Side-chain swaps in a minibinder against a carrier domain-containing protein

The target is a carrier domain-containing protein: MTPKPVRAAPPLKENGTPMPTRTREQLDLLLRTVVSDVIGTEPEELHGGTSLVEDFGIDSLELMEIGSRLESALGLRIQVGDLTAAETLGEAVDLLVTRLAEPR

The starting minibinder is: SNNLSESTKRWFREKFKGNPEVLPQMLKDTALRRLKRAGKKSKKEAERIVNDVVEVYSEVFPEFREVFEKVGKEVLAEQ

Structure prediction before any mutation:
């Protein structure tokens, strides 16, 4: 005896509406590009283990500008406080991924 | 130069509303760091660097503009 599953719903598209999607790799590149422009370094000097505080001594104006540029590029879901919670750039990218997956 | 989002400005205003007395030193530290990072530069370039910092701080905290302008002048006088 093999009763048929009563789940009839086909797989749905995520949320039914395609959103502009960015992969983690695209967000990483965006973050490194914005950061390097703001602090005056090359993007190739930045990697997932980089700490803006420990390695570059980032200041408040730089944090303000990074936050504002990310908000402009990604919309209003980015908060400067989230960037300050991240110890490394890799952690910051992970927070961006999480924030962009949240419902508006 | 003042392309700060309203969300970013609001966050900084909230962050420092209970402790605004740290802002002049933060501005000074920021200006000095940017001057050091620029390396060899003309007097006009140094003025632009410092004045840009002063202008951003003054946009976020307009009530402290005179203090920030004074700090900027002091930083430039030390150059």

All structures and binding effects here are computed, and would need experiments to confirm them.

Trial 1. Is the binder swap T30Y predicted to strengthen or weaken binding to the target?

Prediction: Weaken it, relative to the parent, meaning the best design so far. Thr30, in the binder's second helix, rests against target Asp59 and Leu61. With tyrosine there, the binder cannot be placed reliably on the target. The ring may be too large for a space that suits threonine. The starting design remains the parent.

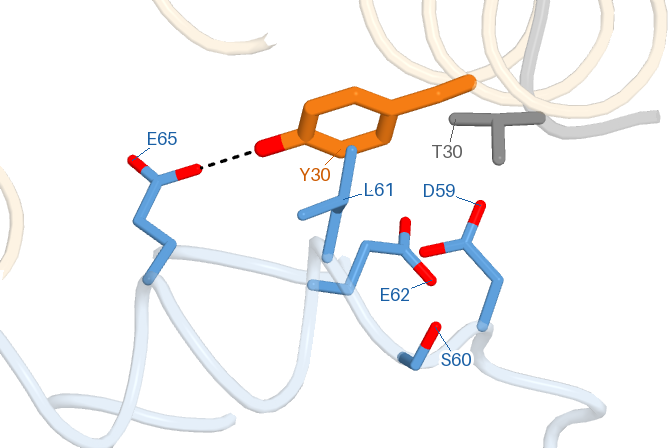
T30Y near target Asp59 and Leu61, with the old side chain gray, the new one orange and target residues blue. Only one of the repeated predictions is pictured each time, with dashes for its possible hydrogen bonds; the text counts only contacts that most of the models share.

Trial 2. Would L4F together with R34F help or hurt the interaction?

Prediction: Hurt. In the parent, binder loop residue Leu4 lies against target Met64, and Arg34 in the second helix against target Leu61. The variant has no dependable docking position. Rigid rings might fit less well than these more flexible chains, but neither swap can be blamed separately. Both are dropped.

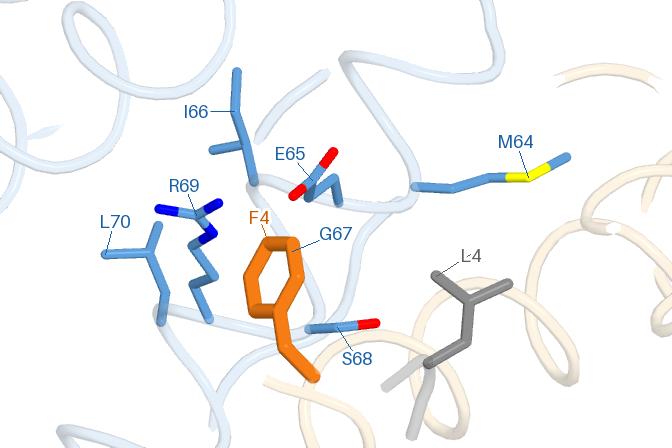
L4F near target Met64 and Glu65, with the variant overlaid on the parent's pose.

Trial 3. Does V60F tend to improve or spoil predicted binding?

Prediction: It tends to spoil it. Val60, in the binder's third helix, makes a nonpolar contact with target Met64. Phenylalanine is also nonpolar, yet leaves the binder's placement uncertain, which suggests a problem of size. Valine stays.

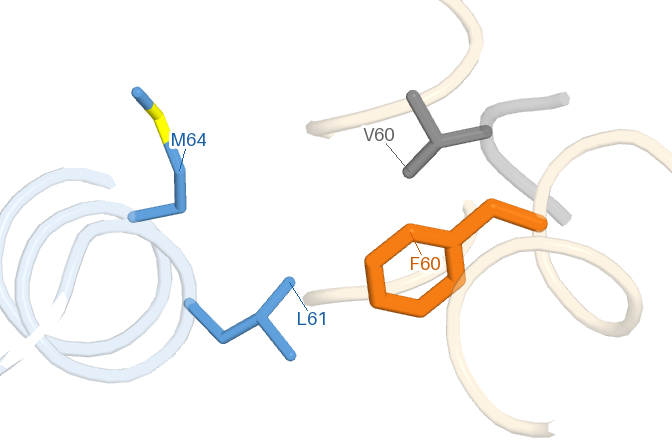
V60F beside target Leu61 and Met64.

Trial 4. Is W11F with R34K an upgrade?

Prediction: No, a downgrade. Trp11, in the binder's first helix, covers target Val80 and Gly81, while binder Arg34 meets target Leu61. The swaps preserve aromatic character and positive charge, but no trustworthy complex emerges, so the contacts cannot show which one is costly. Neither is kept.

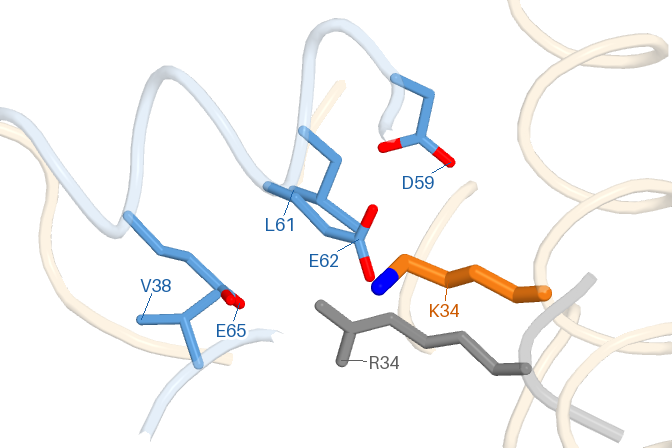
R34K near target Asp59, Leu61 and Glu62.

Trial 5. Is modelled binding diminished in the variant carrying F12Y and R34H?

Prediction: Yes, diminished. Phe12, in the binder's first helix, sits against target Met64 and Val80. Tyrosine would bring a hydroxyl to that greasy patch, and histidine might not reach target Leu61 as binder Arg34 does. Either explanation is tentative, since the swaps come together and the variant's position is unresolved. The parent stands.

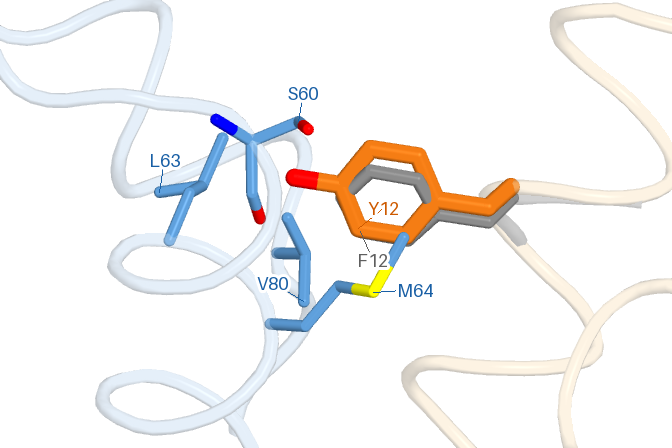
F12Y near target Met64 and Val80, with the variant overlaid on the parent's pose.

Trial 6. Does R37K raise predicted binding?

Prediction: It does. Arg37, in the binder's second helix, forms a salt bridge with target Glu62 and a hydrogen bond to the backbone of target Ile39. Lysine retains both and gives up the packing against Ile39. Its slimmer tip may supply the charge more comfortably, though no new contact explains the gain. R37K joins the parent.

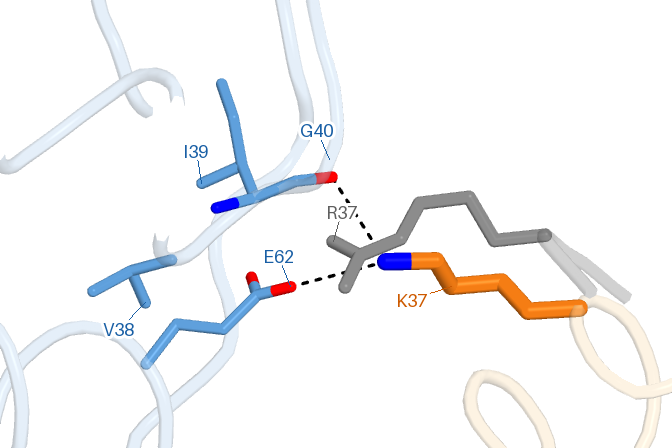
R37K beside target Ile39 and Glu62.

Trial 7. Is W11Y expected to strengthen or weaken binding?

Prediction: Weaken it. In this parent, binder Trp11 spans target Val80, Gly81 and Thr84. Tyrosine still meets Val80 and Gly81 but loses Thr84, so the smaller ring probably covers too little surface. Tryptophan is retained.

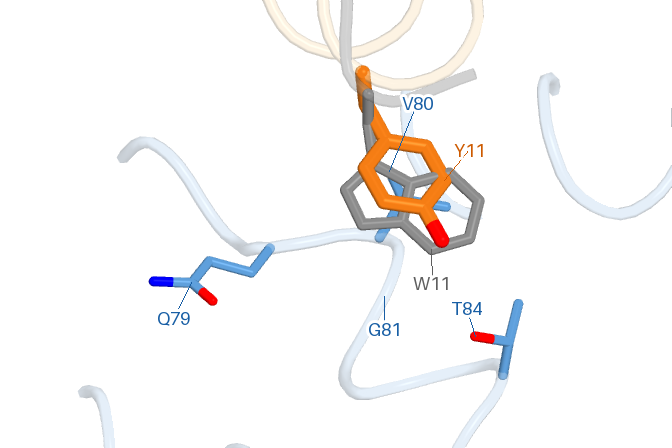
W11Y with target Val80, Gly81 and Thr84.

Trial 8. Would V60W help or hurt the interaction?

Prediction: Hurt, and badly. Binder Val60 fits against target Met64, whereas the tryptophan variant finds no convincing fit on the target. Taken with V60F, this suggests a tight space where a larger ring costs more. The swap is discarded.

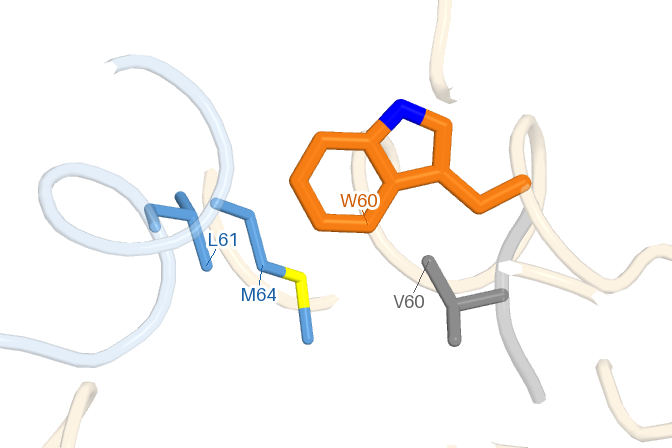
V60W beside target Leu61 and Met64.

Trial 9. Does Y57F tend to improve or spoil computed binding?

Prediction: It tends to spoil it. Tyr57, in the binder's third helix, hydrogen-bonds to target Ser60 and leans on Leu61. Phenylalanine lacks the hydroxyl and only grazes Leu61. Binder Arg33 also loses its packing against target Asp59, as does binder Val53 against Leu61. The hydrogen bond seems to steady this part of the interface, and tyrosine stays.

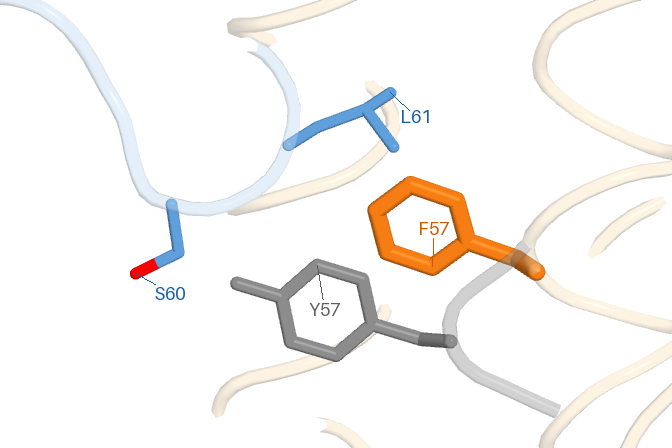
Y57F beside target Ser60 and Leu61.

Trial 10. Is T8G an upgrade?

Prediction: Yes, an upgrade. Thr8, in the binder's first helix, contacts target Met64 and Val80 and hydrogen-bonds to Ser68. Glycine merely brushes Met64, Glu65 and Ser68, and the binder shifts. Binder Ser5 trades its hydrogen bonds to target Ser68 and Glu71 for bonds to Glu65, while binder Ser7 releases Glu71 and bonds to Ser68 through its own backbone.

Glycine usually destabilizes a helix, but removing the side chain here may let the helix settle into a better position. T8G is carried forward alongside R37K.

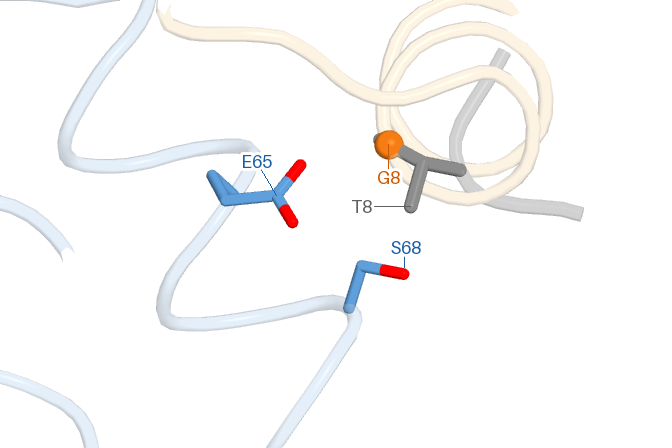
T8G near target Glu65 and Ser68, with the old binder overlaid on the new pose.

Trial 11. Is predicted binding diminished by W11F alone?

Prediction: Yes, diminished. After the shift, binder Trp11 lies across target Met64, Gly67, Ser68, Glu71, Ile78 and Val80, and hydrogen-bonds to Glu71. Phenylalanine has no ring nitrogen to donate that bond, and misses Ile78 and Val80. Binder Lys15 and Phe16 also leave Val80, and binder Ser7 loses its backbone bond to Ser68. A new contact between binder Leu4 and target Leu61 apparently cannot compensate. The parent is unchanged.

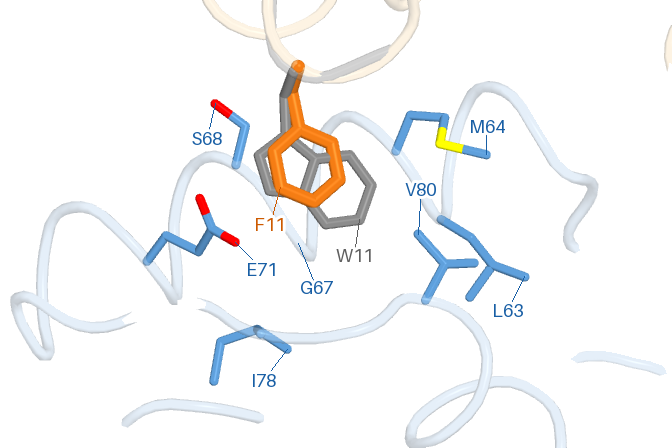
W11F among target Met64, Glu71, Ile78 and Val80.

Trial 12. Do N3M and L4I together raise modelled binding?

Prediction: They don't; they lower it sharply. In the binder's opening loop, Asn3 hydrogen-bonds to target Glu62, and Leu4 nestles against target Met64 and Glu65. Methionine cannot replace that bond, and isoleucine branches closer to the backbone than leucine. Either could matter, but the variant's placement is too uncertain to tell. Both are dropped.

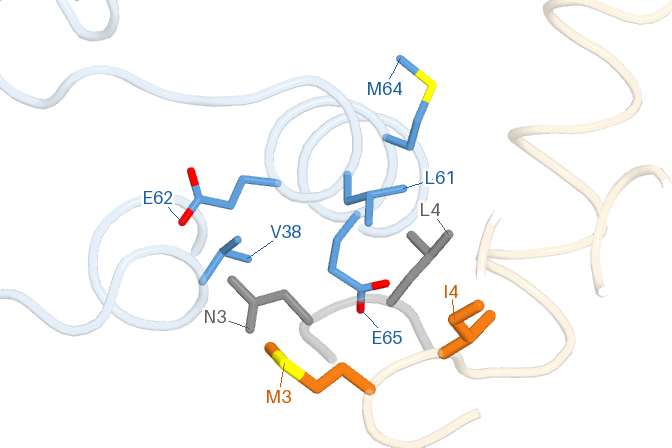
N3M and L4I near target Glu62, Met64 and Glu65, with the variant overlaid on the parent's pose.

Trial 13. Is S7E predicted to strengthen or weaken binding?

Prediction: Strengthen it. Ser7, early in the binder's first helix, hydrogen-bonds to target Ser68 through both backbone and side chain. Glutamate only skims Ser68, so the contacts do not explain the gain. One possibility is that glutamate stabilizes the helix, as it often does near the amino end. S7E enters the parent.

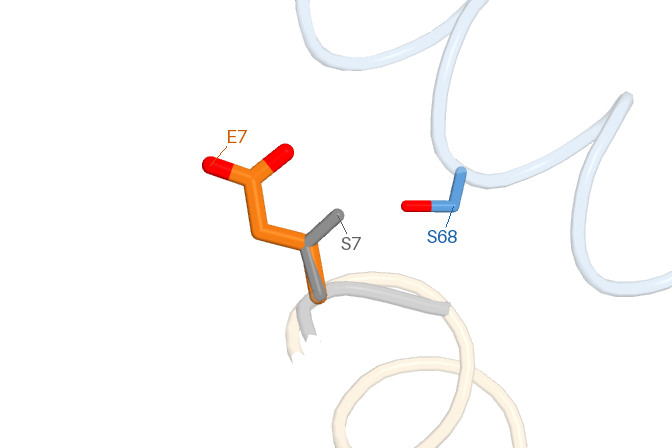
S7E beside target Ser68.

Trial 14. Would K15W help or hurt the interaction?

Prediction: Hurt, by a wide margin. Lys15, in the binder's first helix, forms a salt bridge with target Glu71, hydrogen-bonds to the Ile78 backbone and touches Val80, although it sits near the target's positive Arg77. Tryptophan lies against Arg77, Gln79 and Val80 without those polar bonds. They appear to be worth more than added packing and relief from repulsion, and lysine stays.

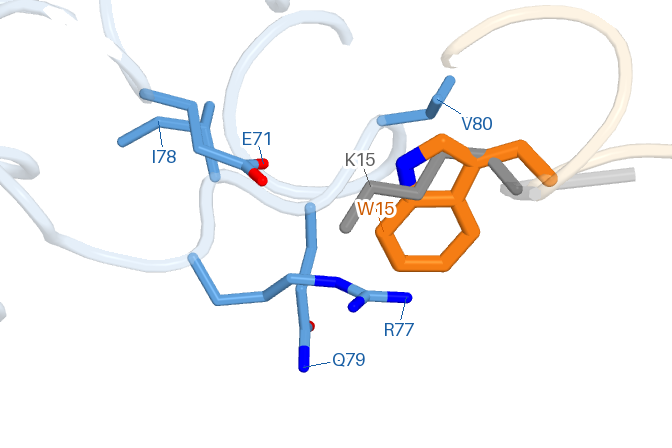
K15W with target Glu71, Arg77, Ile78 and Val80.

Trial 15. Does E7Y tend to improve or spoil expected binding?

Prediction: It tends to spoil it severely. Binder Glu7 makes only glancing contact with target Ser68, while tyrosine rests on both Ser68 and Ser72. The added contact does not account for the decline, though losing a helix-friendly glutamate might. Glu7 is retained.

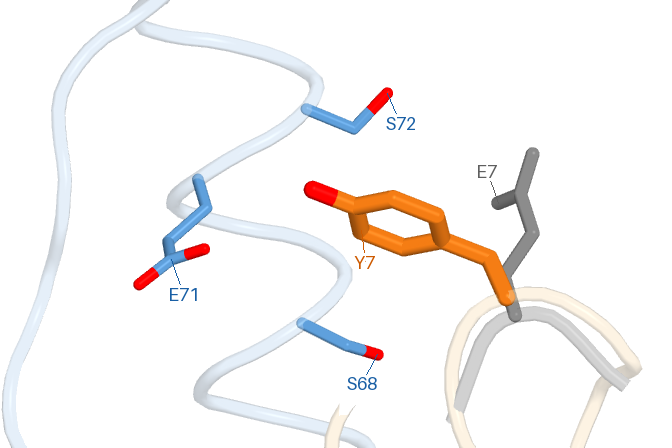
E7Y near target Ser68, Glu71 and Ser72.

Trial 16. Is G8D an upgrade?

Prediction: No, a steep downgrade. Binder Gly8 lightly touches target Glu65 and Ser68, and the aspartate variant cannot be docked with any certainty. Aspartate probably crowds this close approach while bringing negative charge toward Glu65. Glycine stays.

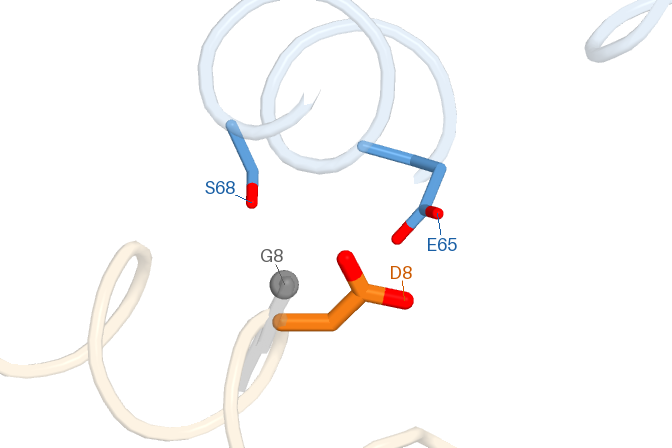
G8D near target Glu65 and Ser68, with the variant overlaid on the parent's pose.

Trial 17. Is computed binding diminished in the W11E variant?

Prediction: Yes, greatly. Glutamate gives up binder Trp11's broad contact with the target, including Met64 and Val80, and replaces the hydrogen bond to target Glu71 with a nearby like charge. Binder Lys15 also loses its hold on Glu71, Ile78 and Val80. Lost packing and repulsion likely act together. The swap is rejected.

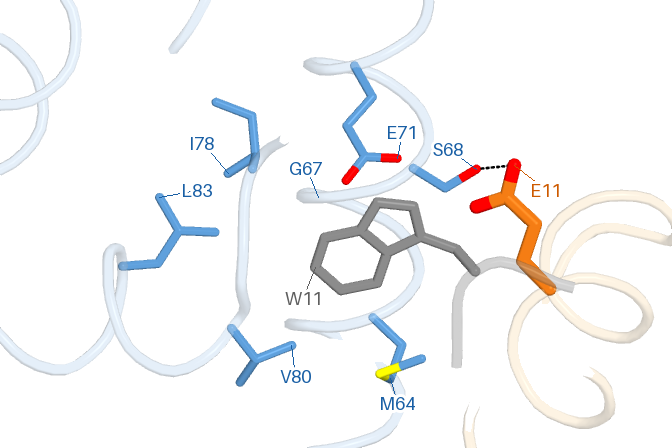
W11E among target Met64, Glu71 and Val80.

Trial 18. Does W11F combined with R33I raise predicted binding?

Prediction: It does. Binder Phe11 retains contact with target Met64, Gly67, Ser68, Glu71 and Val80, but loses Ile78 and the hydrogen bond to Glu71. In the binder's second helix, Ile33 rests on target Asp59 as arginine does, without arginine's bond to the target Ile58 backbone. Binder Thr30 and Tyr57 both lose hydrogen bonds to target Ser60.

These losses leave the improvement unexplained. W11F alone is unfavorable in an earlier parent and R33I is untested alone, so the credit belongs to the pair. Both are carried forward.

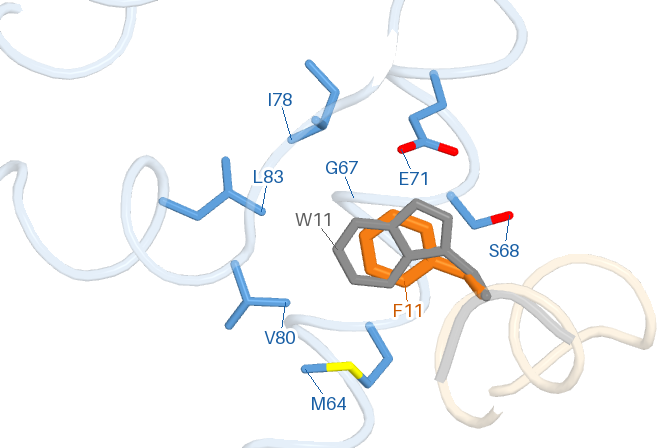
W11F among target Met64, Gly67, Glu71 and Val80.

Trial 19. In this parent, is Y57F predicted to strengthen or weaken binding?

Prediction: Neither; predicted binding stays about the same. Either ring at binder position 57 lies against target Leu61, and the variant gains a salt bridge between binder Glu14 and target Arg77. Unlike in trial 9, tyrosine has no bond to target Ser60 to lose, which may be why its hydroxyl is now dispensable. The parent keeps Tyr57.

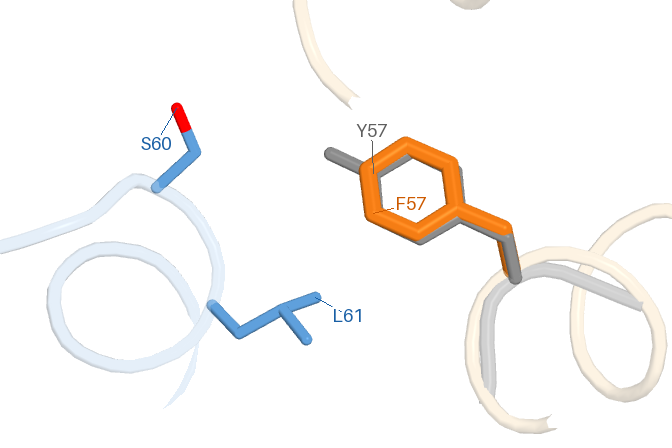
Y57F beside target Ser60 and Leu61.

The best design overall carries S7E, T8G, W11F, R33I and R37K. It has a confidently modelled interface and is predicted to bind far better than the start.

Its sequence is: SNNLSEEGKRFFREKFKGNPEVLPQMLKDTALIRLKKAGKKSKKEAERIVNDVVEVYSEVFPEFREVFEKVGKEVLAEQ

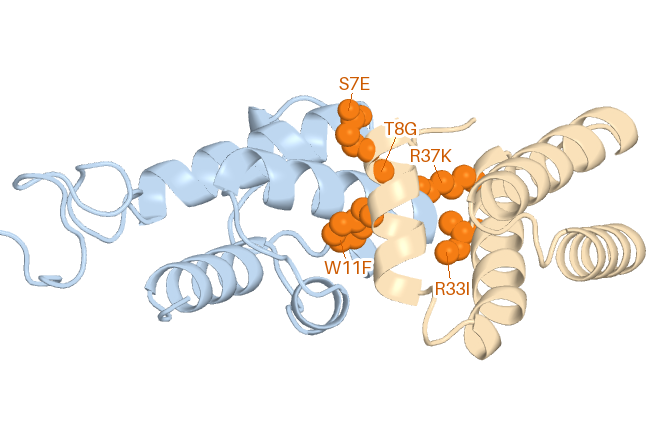
The final complex, with the target pale blue, the binder pale orange and side chains that differ from the start as orange spheres.

The predictions favor a binder that covers the target's nonpolar Leu61, Met64 and Val80. Binder Leu4, Phe11, Phe12 and Phe16 gather around Met64, with Phe11 and Phe16 reaching Val80, while Thr30, Val56 and Tyr57 meet Leu61. Position 11 does best with an aromatic ring: tryptophan beats every single swap tried, and phenylalanine comes out ahead only alongside Ile33. The hydroxyl at position 57 seems useful when it reaches target Ser60.

Around that core, the predictions favor Lys15 for target Glu71 and the Ile78 backbone, and retain Arg34, which pairs with target Asp59. Lysine is preferred at binder position 37, where it ends up bonding to the backbone of target Phe56 and Gly57. Near the binder's amino end, polar Asn3 and Ser5 bond to the target's Val38 backbone and Glu65 respectively, glutamate suits position 7, and glycine suits position 8.

The changes to avoid, on these predictions, are bulky rings at binder positions 7, 15, 30 and 60, and acidic side chains at positions 8 and 11, which face the target's Glu65 and Glu71.